A phenylalanine on a surface loop marks the binding site on this target, an HMA domain-containing protein from Caldilineaceae (the sequence may cover just one domain). The design set against it is a helical minibinder of 92 residues. Every structure and binding outcome described here is a computational prediction, and none has been measured.

Target sequence: MPRREYHPPTIPGQHTVEEVIGKIKSMFGVHDVSVDQESGKLVVHVSSEEIHPGIDEALGHYGYLPGMGSQ

Starting binder: SNPYIEAFRKAQATGSGDEAAKVLIDKLKDQGVKVTEKKFYRVLAENGLSNLTPEEVVKKLSSTFKEAFSSSEAVFEAAVEKMAEMVEELNN

The two are predicted to dock like this:
């Protein structure tokens, strides 16, 4: 199952992590969204790689950026 | 009543985009549209819809008809009709 990690914003945003998870989990093809408690990263599992760019954009709105491994 | 609309509303109430996608895919298949999960997600990506919630997608697609709809059921059916059109274009 395709998976992508997202780094949290350096400066806390106006939205709780729970609000972000709820929004992203509601989007088409998002199977699961969890938080790595140690790093604060969001881990997103999706049904198809085709939706990754849309998820990247949505999470970018909240200040979450895809992992440093350029892909 | 329309079971697809009820299932879609339930998926929205639980915040499950995975279930919302399954409902729309099943609705399209029931109408005779040749669609797979991969094709459905490709249609969303190619039409700039992958960054939107299911509710936002339905509103956006229904608005392409330049018609004021009187009910949420009519809005849903219009959105499905537009989505069927986009899938059929991909099938060609």
């Amino acid at each position: 199952m395709p998976r992508r990690e997202y780094h949290p914003p350096t400066i806390p945003g106006q939205h709780t992590v729970e609000e972000v998870i709820g929004k992203i989990k509601s989007m088409f093809g998002v199977h699961d969204v969890s938080v790595d408690q140690e790093s604060g990263k969001l881990v997103v599992h999706v049904s198809s790689e085709e939706i990754h760019p849309g998820i990247d954009e949505a999470l970018g709105h909240y200040g979450y950026l895809p992992g440093m491994g350029s892909q | 009543s329309n079971p697809y609309i009820e299932a879609f509303r339930k998926a929205q109430a639980t915040g499950s985009g995975d279930e919302a996608a399954k409902v729309l895919i099943d609705k399209l298949k029931d109408q005779g549209v040749k669609v797979t999960e991969k094709k459905f997600y490709r249609v969303l990506a190619e039409n700039g819809l992958s960054n939107l919630t299911p509710e936002e997608v339905v509103k956006k697609l229904s608005s392409t008809f330049k018609e004021a709809f009187s009910s949420s059921e009519a809005v849903f059916e219009a959105a499905v009709e537009k989505m069927a059109e986009m899938v059929e274009e991909l099938n060609n």

The phenylalanine is target F28, and the starting binder surrounds it with F8 from helix 1, A20 and L24 from helix 2, F40 and L44 from helix 3, and P54 and V57 from helix 4. Beside this pocket, binder Y41 lies against target G29, S47, S48 and I51. Hydrogen bonds join the backbones of binder G17 and target K25, binder D18 to target H31 and S47, and binder N51 to target E57. Each round mutates the binder, starting from the best design so far, and is compared with that design.

Round 1. Once V57A is in the sequence, predicted affinity is lower. Alanine still touches target F28 from helix 4, but binder F8 loses that ring and binder P54 loses target S26. New contacts, from binder Y41 to target F28 and a salt bridge from binder E56 to target K23, do not compensate. The smaller side chain probably loosens the pocket, and valine stays.

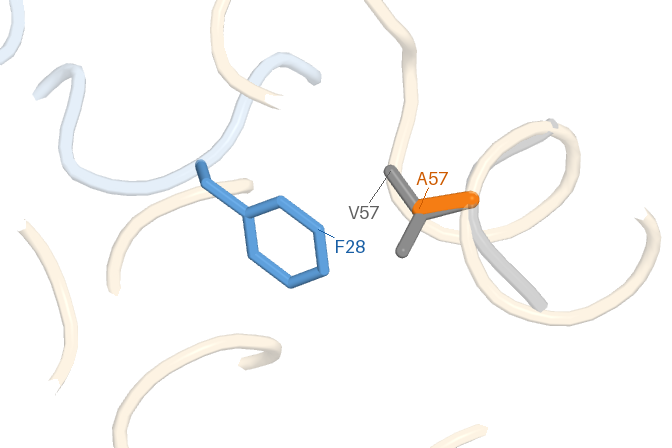
V57A beside target F28, with the old side chain in gray, the new one in orange and the target in blue. The close-ups each come from a single predicted structure, whose polar contacts are dashed; the description keeps to bonds found in a majority of the models.

Round 2. When K38R is applied, the hold on the target should stay about the same. The helix 3 lysine has no consistent partner, and arginine only grazes target E50, apparently too little to profit from the opposite charge. Binder Y41 also picks up target F28. The mutation is not kept.

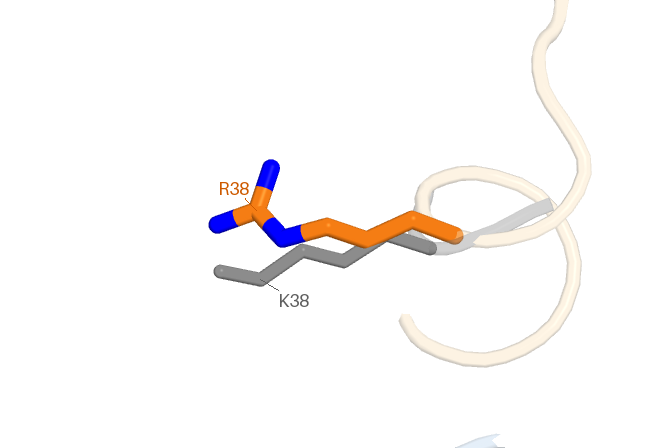
K38R, with no target residue near enough to draw.

Round 3. The takeaway for Y41P is that modelled binding deteriorates sharply. The variant cannot be placed reliably on the target. Proline removes the broad ring that covers target G29, S47, S48 and I51, and it may also distort helix 3, since it lacks a backbone NH. Either could explain the result, and tyrosine stays.

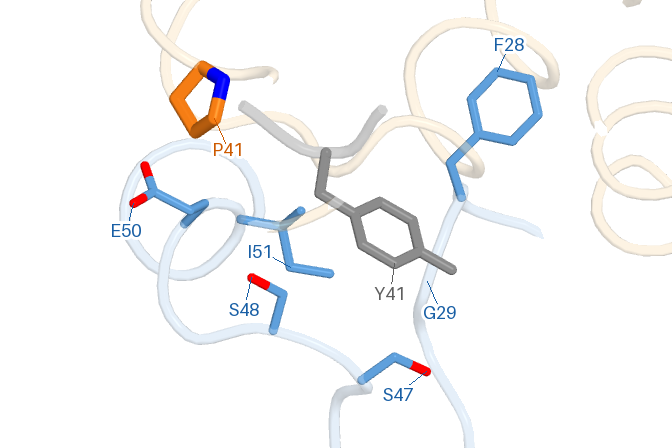
Y41P overlaid on the earlier pose, with target F28, G29, S47, S48, E50 and I51.

Round 4. With G17I/L52N/P54N in the sequence, expected affinity is far lower, and no dependable complex emerges. Isoleucine may crowd the close approach that lets binder G17 bond to the backbone of target K25. The asparagines put polar groups where loop residue L52 brushes target M27 and where P54 meets target S26 and F28. These effects cannot be separated, and all three mutations are dropped.

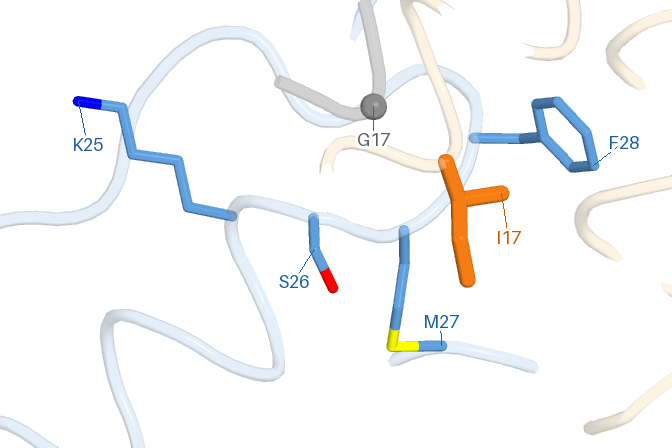
G17I overlaid on the earlier pose, with target K25, S26, M27 and F28.

Round 5. When L52F is applied, binding should persist essentially unchanged. Like leucine, phenylalanine in this loop only skims target M27, so its larger surface seems to go unused. Added contacts from binder Y41 to target F28 and binder P54 to target M27 bring no clear benefit, and leucine stays.

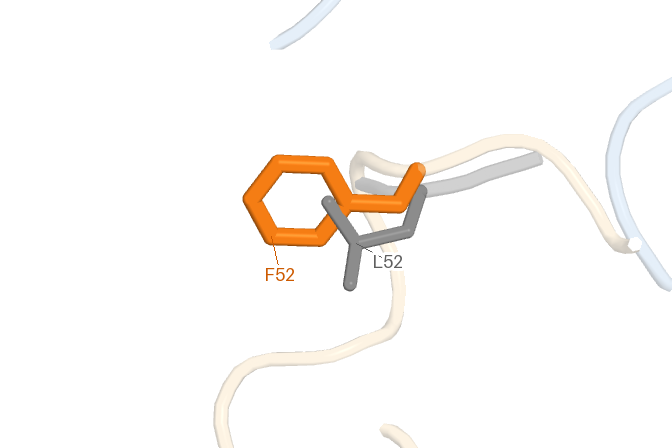
L52F, with no target residue within drawing distance.

Round 6. For A45L, the takeaway is that predicted binding improves. Alanine on helix 3 rests against target E50, whereas leucine reaches target P53, whose nonpolar ring is plausibly a better partner for a hydrocarbon side chain. The neighbours adjust too: binder K38 replaces R42 against target E50, and binder Y41 gains target F28. This becomes the best design so far.

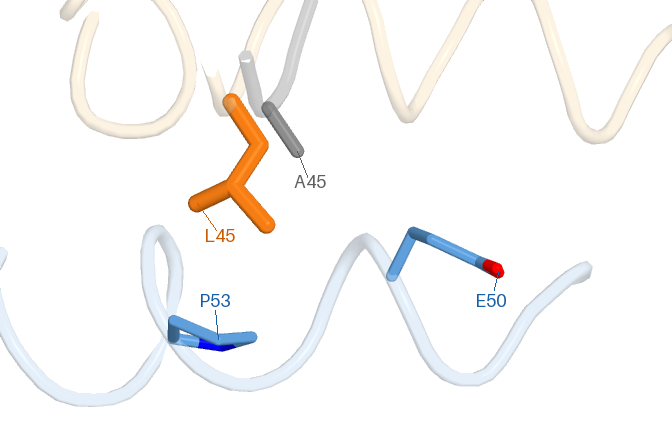
A45L with target E50 and P53.

Round 7. Once V57A is added to the design carrying L45, computed affinity is again lower. Alanine keeps touching target F28, but binder A20 loses the ring, and binder P54 again parts from target S26. The same result in two backgrounds suggests that valine's branched bulk helps seat the whole pocket, and it is retained.

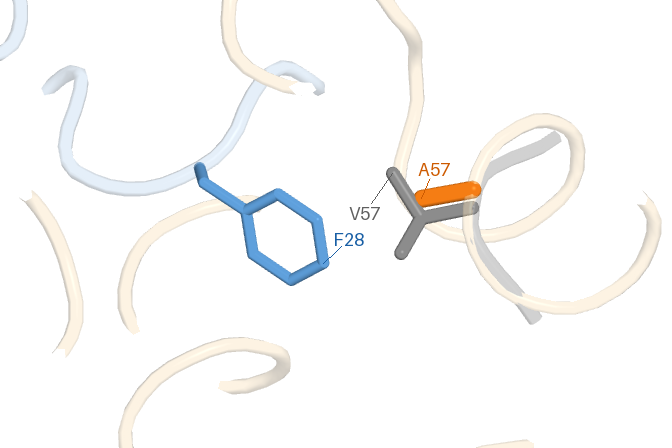
V57A next to target F28.

Round 8. When L24V/P54S/F69A is applied, the hold on the target should strengthen. Serine at the start of helix 4 preserves the contact with target F28 and hydrogen bonds to the backbone of target S26 through both its own backbone and its side chain. Proline has neither an NH nor a hydroxyl to offer. Binder T53 also gains target S26, V24 still meets target F28, and loop position 69 has no stable target contact before or after. The new hydrogen bonds are an appealing explanation, but P54S is not tested alone. All three mutations carry forward.

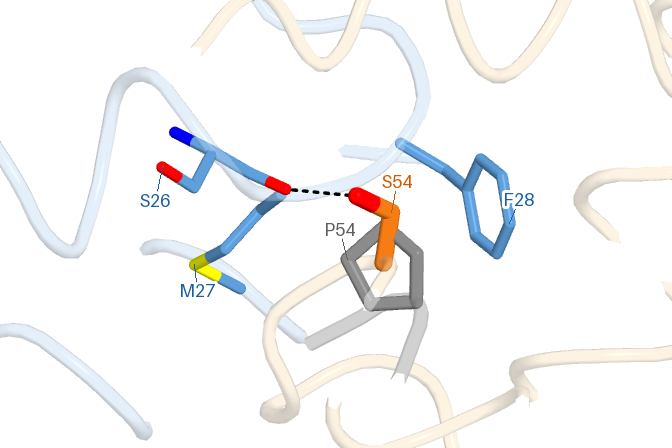
P54S with target S26, M27 and F28.

Round 9. The takeaway for I5F/K27F/K59R is that modelled binding improves. These positions lie on binder helices 1, 2 and 4, and none makes lasting contact with the target in either form, so the contacts do not explain the gain. An effect on the binder's own packing is possible. The three mutations join the best design so far.

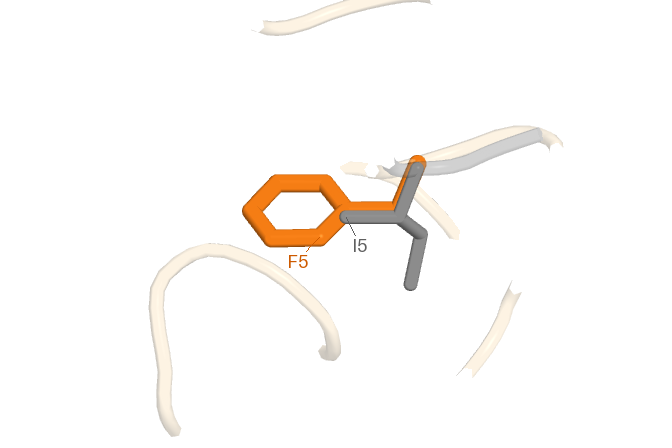
I5F, with no target residue close enough to show.

Round 10. Once A20D/S54H/E56Y is in the sequence, predicted affinity is far lower, and the binding geometry becomes uncertain. Aspartate brings a charge to the nonpolar pocket around target F28. Histidine replaces the small hydroxyl that bonds to target S26, and tyrosine removes the salt bridge that binder E56 by now makes with target K23. Any of these could be costly, and none is kept.

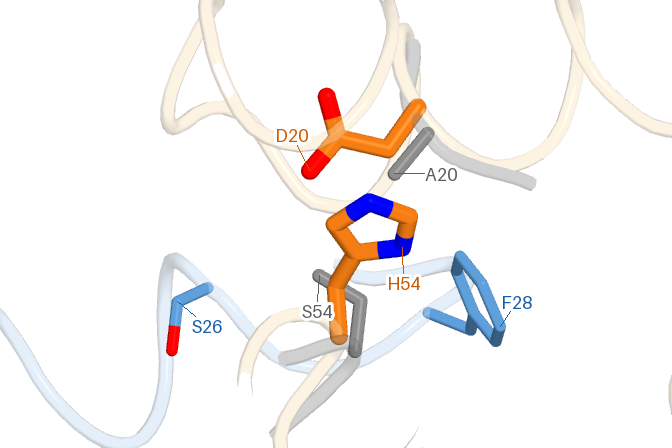
S54H and A20D with target S26 and F28.

Round 11. When F40H/R42T/L44W is applied, binding should weaken greatly. The model finds no trustworthy arrangement for this altered helix 3. Histidine makes one wall around target F28 more polar, while tryptophan may overfill another. Threonine also gives up the salt bridge that binder R42 now forms with target E50. The set is discarded.

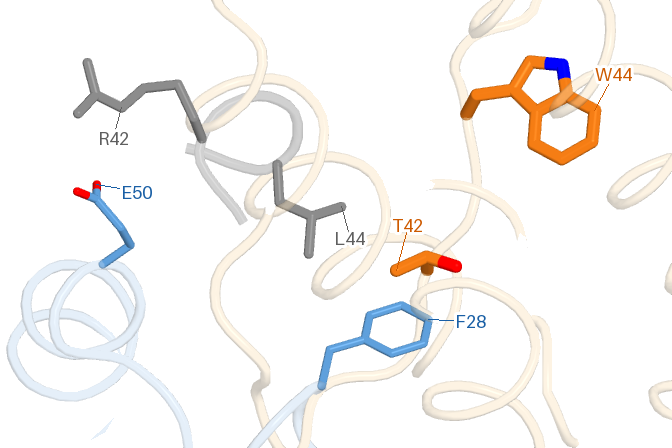
L44W and R42T overlaid on the earlier pose, with target F28 and E50.

Round 12. For K38F/L44R/E56W, the upshot is that computed binding deteriorates severely, leaving no credible complex. Arginine puts a long, charged side chain where leucine lies against target F28. The two aromatics remove charges that complement the target, binder K38 beside target E50 and binder E56 beside target K23. Burying a charge is a likely problem, though it is not isolated here, and nothing carries forward.

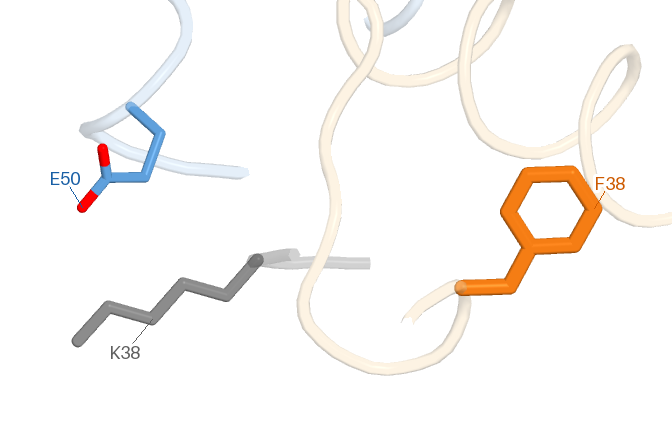
K38F overlaid on the earlier pose, with target E50.

Round 13. With G15N/F40I/N51L in place, expected affinity is much lower, and the binder's placement is unresolved. Loop residue G15 passes lightly by target K25 and S26, where there may be little room for a side chain. Isoleucine trades a flat ring for a branched shape beside target F28, and leucine replaces a polar amide next to target G54 and E57. The cause could be any of them, and all are dropped.

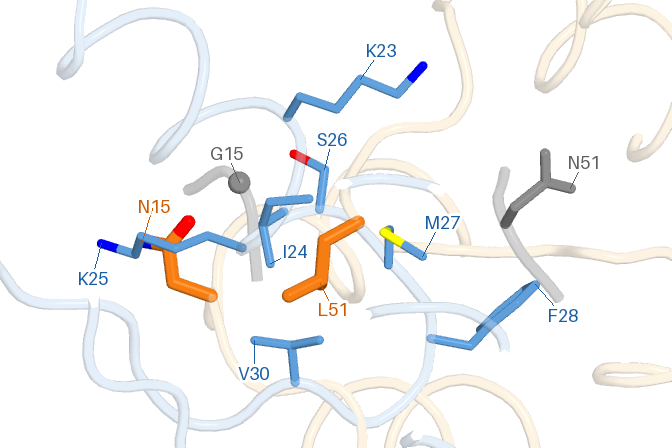
N51L and G15N overlaid on the earlier pose, with target K23 through F28 and V30.

Round 14. When G15A/L44F/L52R is applied, the hold on the target should weaken sharply. No reliable complex is obtained. Alanine restricts the flexible loop near target K25 and S26, phenylalanine adds bulk against target F28, and arginine brings a charge near target M27. Crowding is one plausible reading, and the best design so far stands.

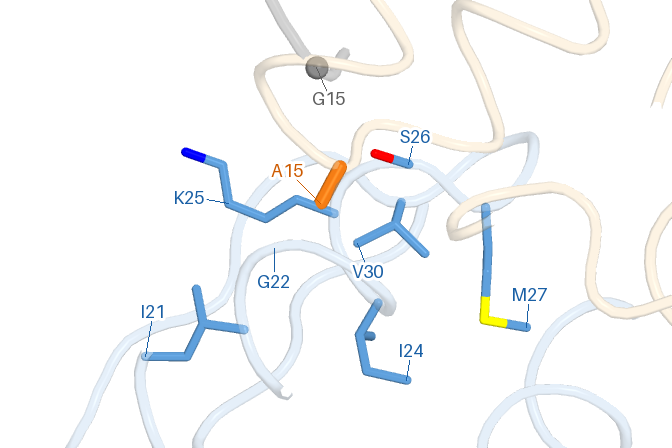
G15A overlaid on the earlier pose, with target residues including I24, K25, S26 and M27.

Round 15. The takeaway for A21G/L44I/N51Q is that predicted binding deteriorates greatly. Here the contacts can still be read. Binder A21 on helix 2 sits against target F28, which glycine hardly reaches, while I44 stays on the ring. Q51 keeps target E57 but loses target G54, and binder Y41 loses its hydrogen bond to target S47. Even chemically mild mutations seem able to spoil the fit in combination, and these are not kept.

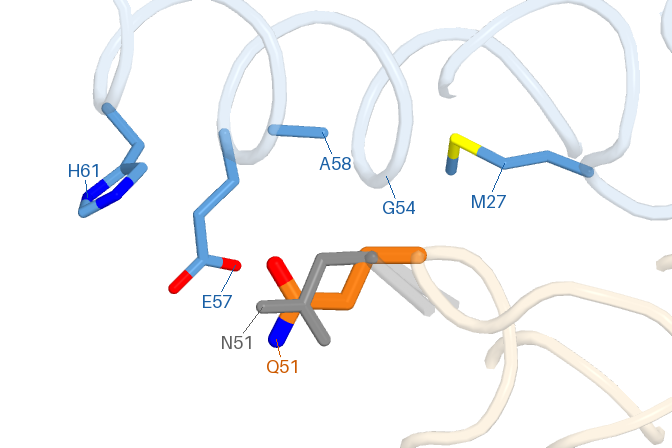
N51Q with target M27, G54, E57, A58 and H61.

Round 16. Once K38A/R42L/N51D is in the sequence, modelled affinity is far lower, with no well-defined binding mode. The first two mutations strip positive charges from beside target E50, including its salt bridge partner, and aspartate adds a negative charge near target E57. Together they probably make a poor match for this acidic face of the target. All are discarded.

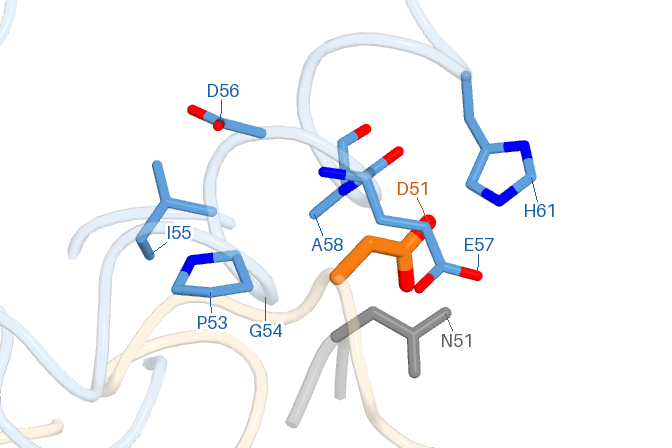
N51D overlaid on the earlier pose, with target P53 through A58 and H61.

Round 17. When F40Q is applied, binding should weaken drastically. This one mutation is enough to leave the binder without a convincing position on the target. A flexible, polar amide replaces the ring that lies against target F28, which suggests that the pocket, and perhaps the binder's core, depends on that nonpolar wall. Phenylalanine stays.

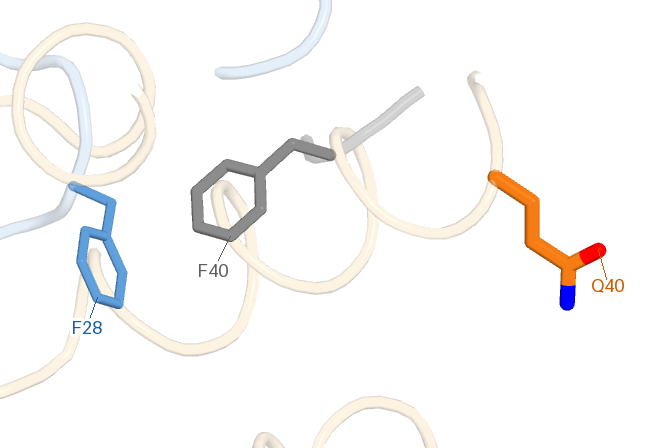
F40Q overlaid on the earlier pose, with target F28.

Round 18. For A21E/T53I/S54A, the takeaway is that computed binding deteriorates steeply, and the complex cannot be modelled with confidence. Glutamate brings size and charge up to target F28. Isoleucine alters the loop residue resting on target K23 and S26, and alanine removes the hydroxyl that bonds to the backbone of target S26. Their separate contributions are unknown, and none is kept.

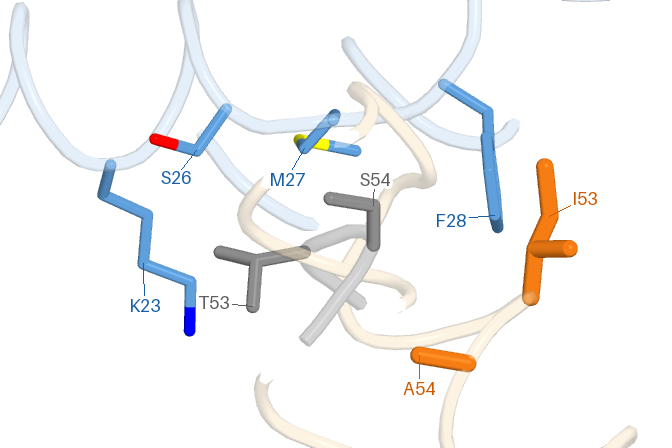
S54A and T53I overlaid on the earlier pose, with target K23, S26, M27 and F28.

The best design overall comes from round 9 and carries I5F/L24V/K27F/A45L/P54S/K59R/F69A. It is predicted to bind far better than the start, and its interface is modelled with confidence.

Final binder: SNPYFEAFRKAQATGSGDEAAKVVIDFLKDQGVKVTEKKFYRVLLENGLSNLTSEEVVRKLSSTFKEAASSSEAVFEAAVEKMAEMVEELNN

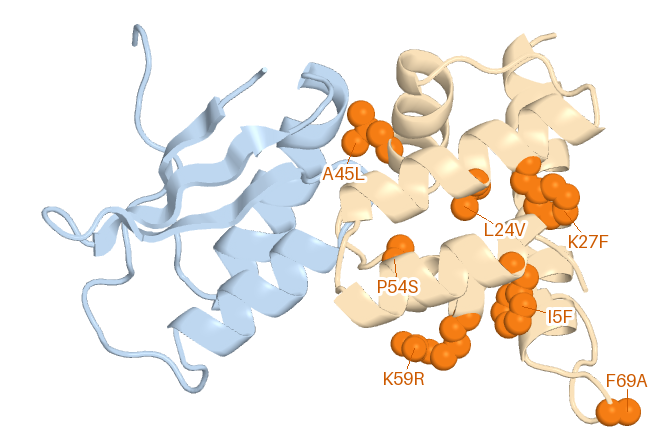
The whole final complex, with the target in pale blue, the binder in pale orange and the side chains that differ from the start as orange spheres.

Above all, the predictions favor a snug, mostly nonpolar pocket for target F28, lined in the final binder by A20, A21, V24, F40, Y41, L44, S54, V57 and M83. Single mutations support keeping phenylalanine at 40, tyrosine at 41 and valine at 57. Combined mutations point less directly to alanine at 20 and 21 and leucine at 44. Leucine is also preferred to alanine at 45, although its contact with target P53 is not among those of the final interface.

Around the pocket, the favored binder forms hydrogen bonds along the target's backbone: binder G17 with target K25 and G29, binder D18 with target V30, and binder S54 with target S26. It matches charges at the rim, with binder K38 and R42 at target E50 and binder E56 at target K23, and keeps its neutral, polar N51 against target G54 and E57. The predictions argue against proline at binder position 41, glutamine at 40 and alanine at 57. With less certainty about individual causes, they also disfavor charge or extra bulk inside the pocket, side chains in place of binder G15 and G17, and loss of the complementary charges at the rim.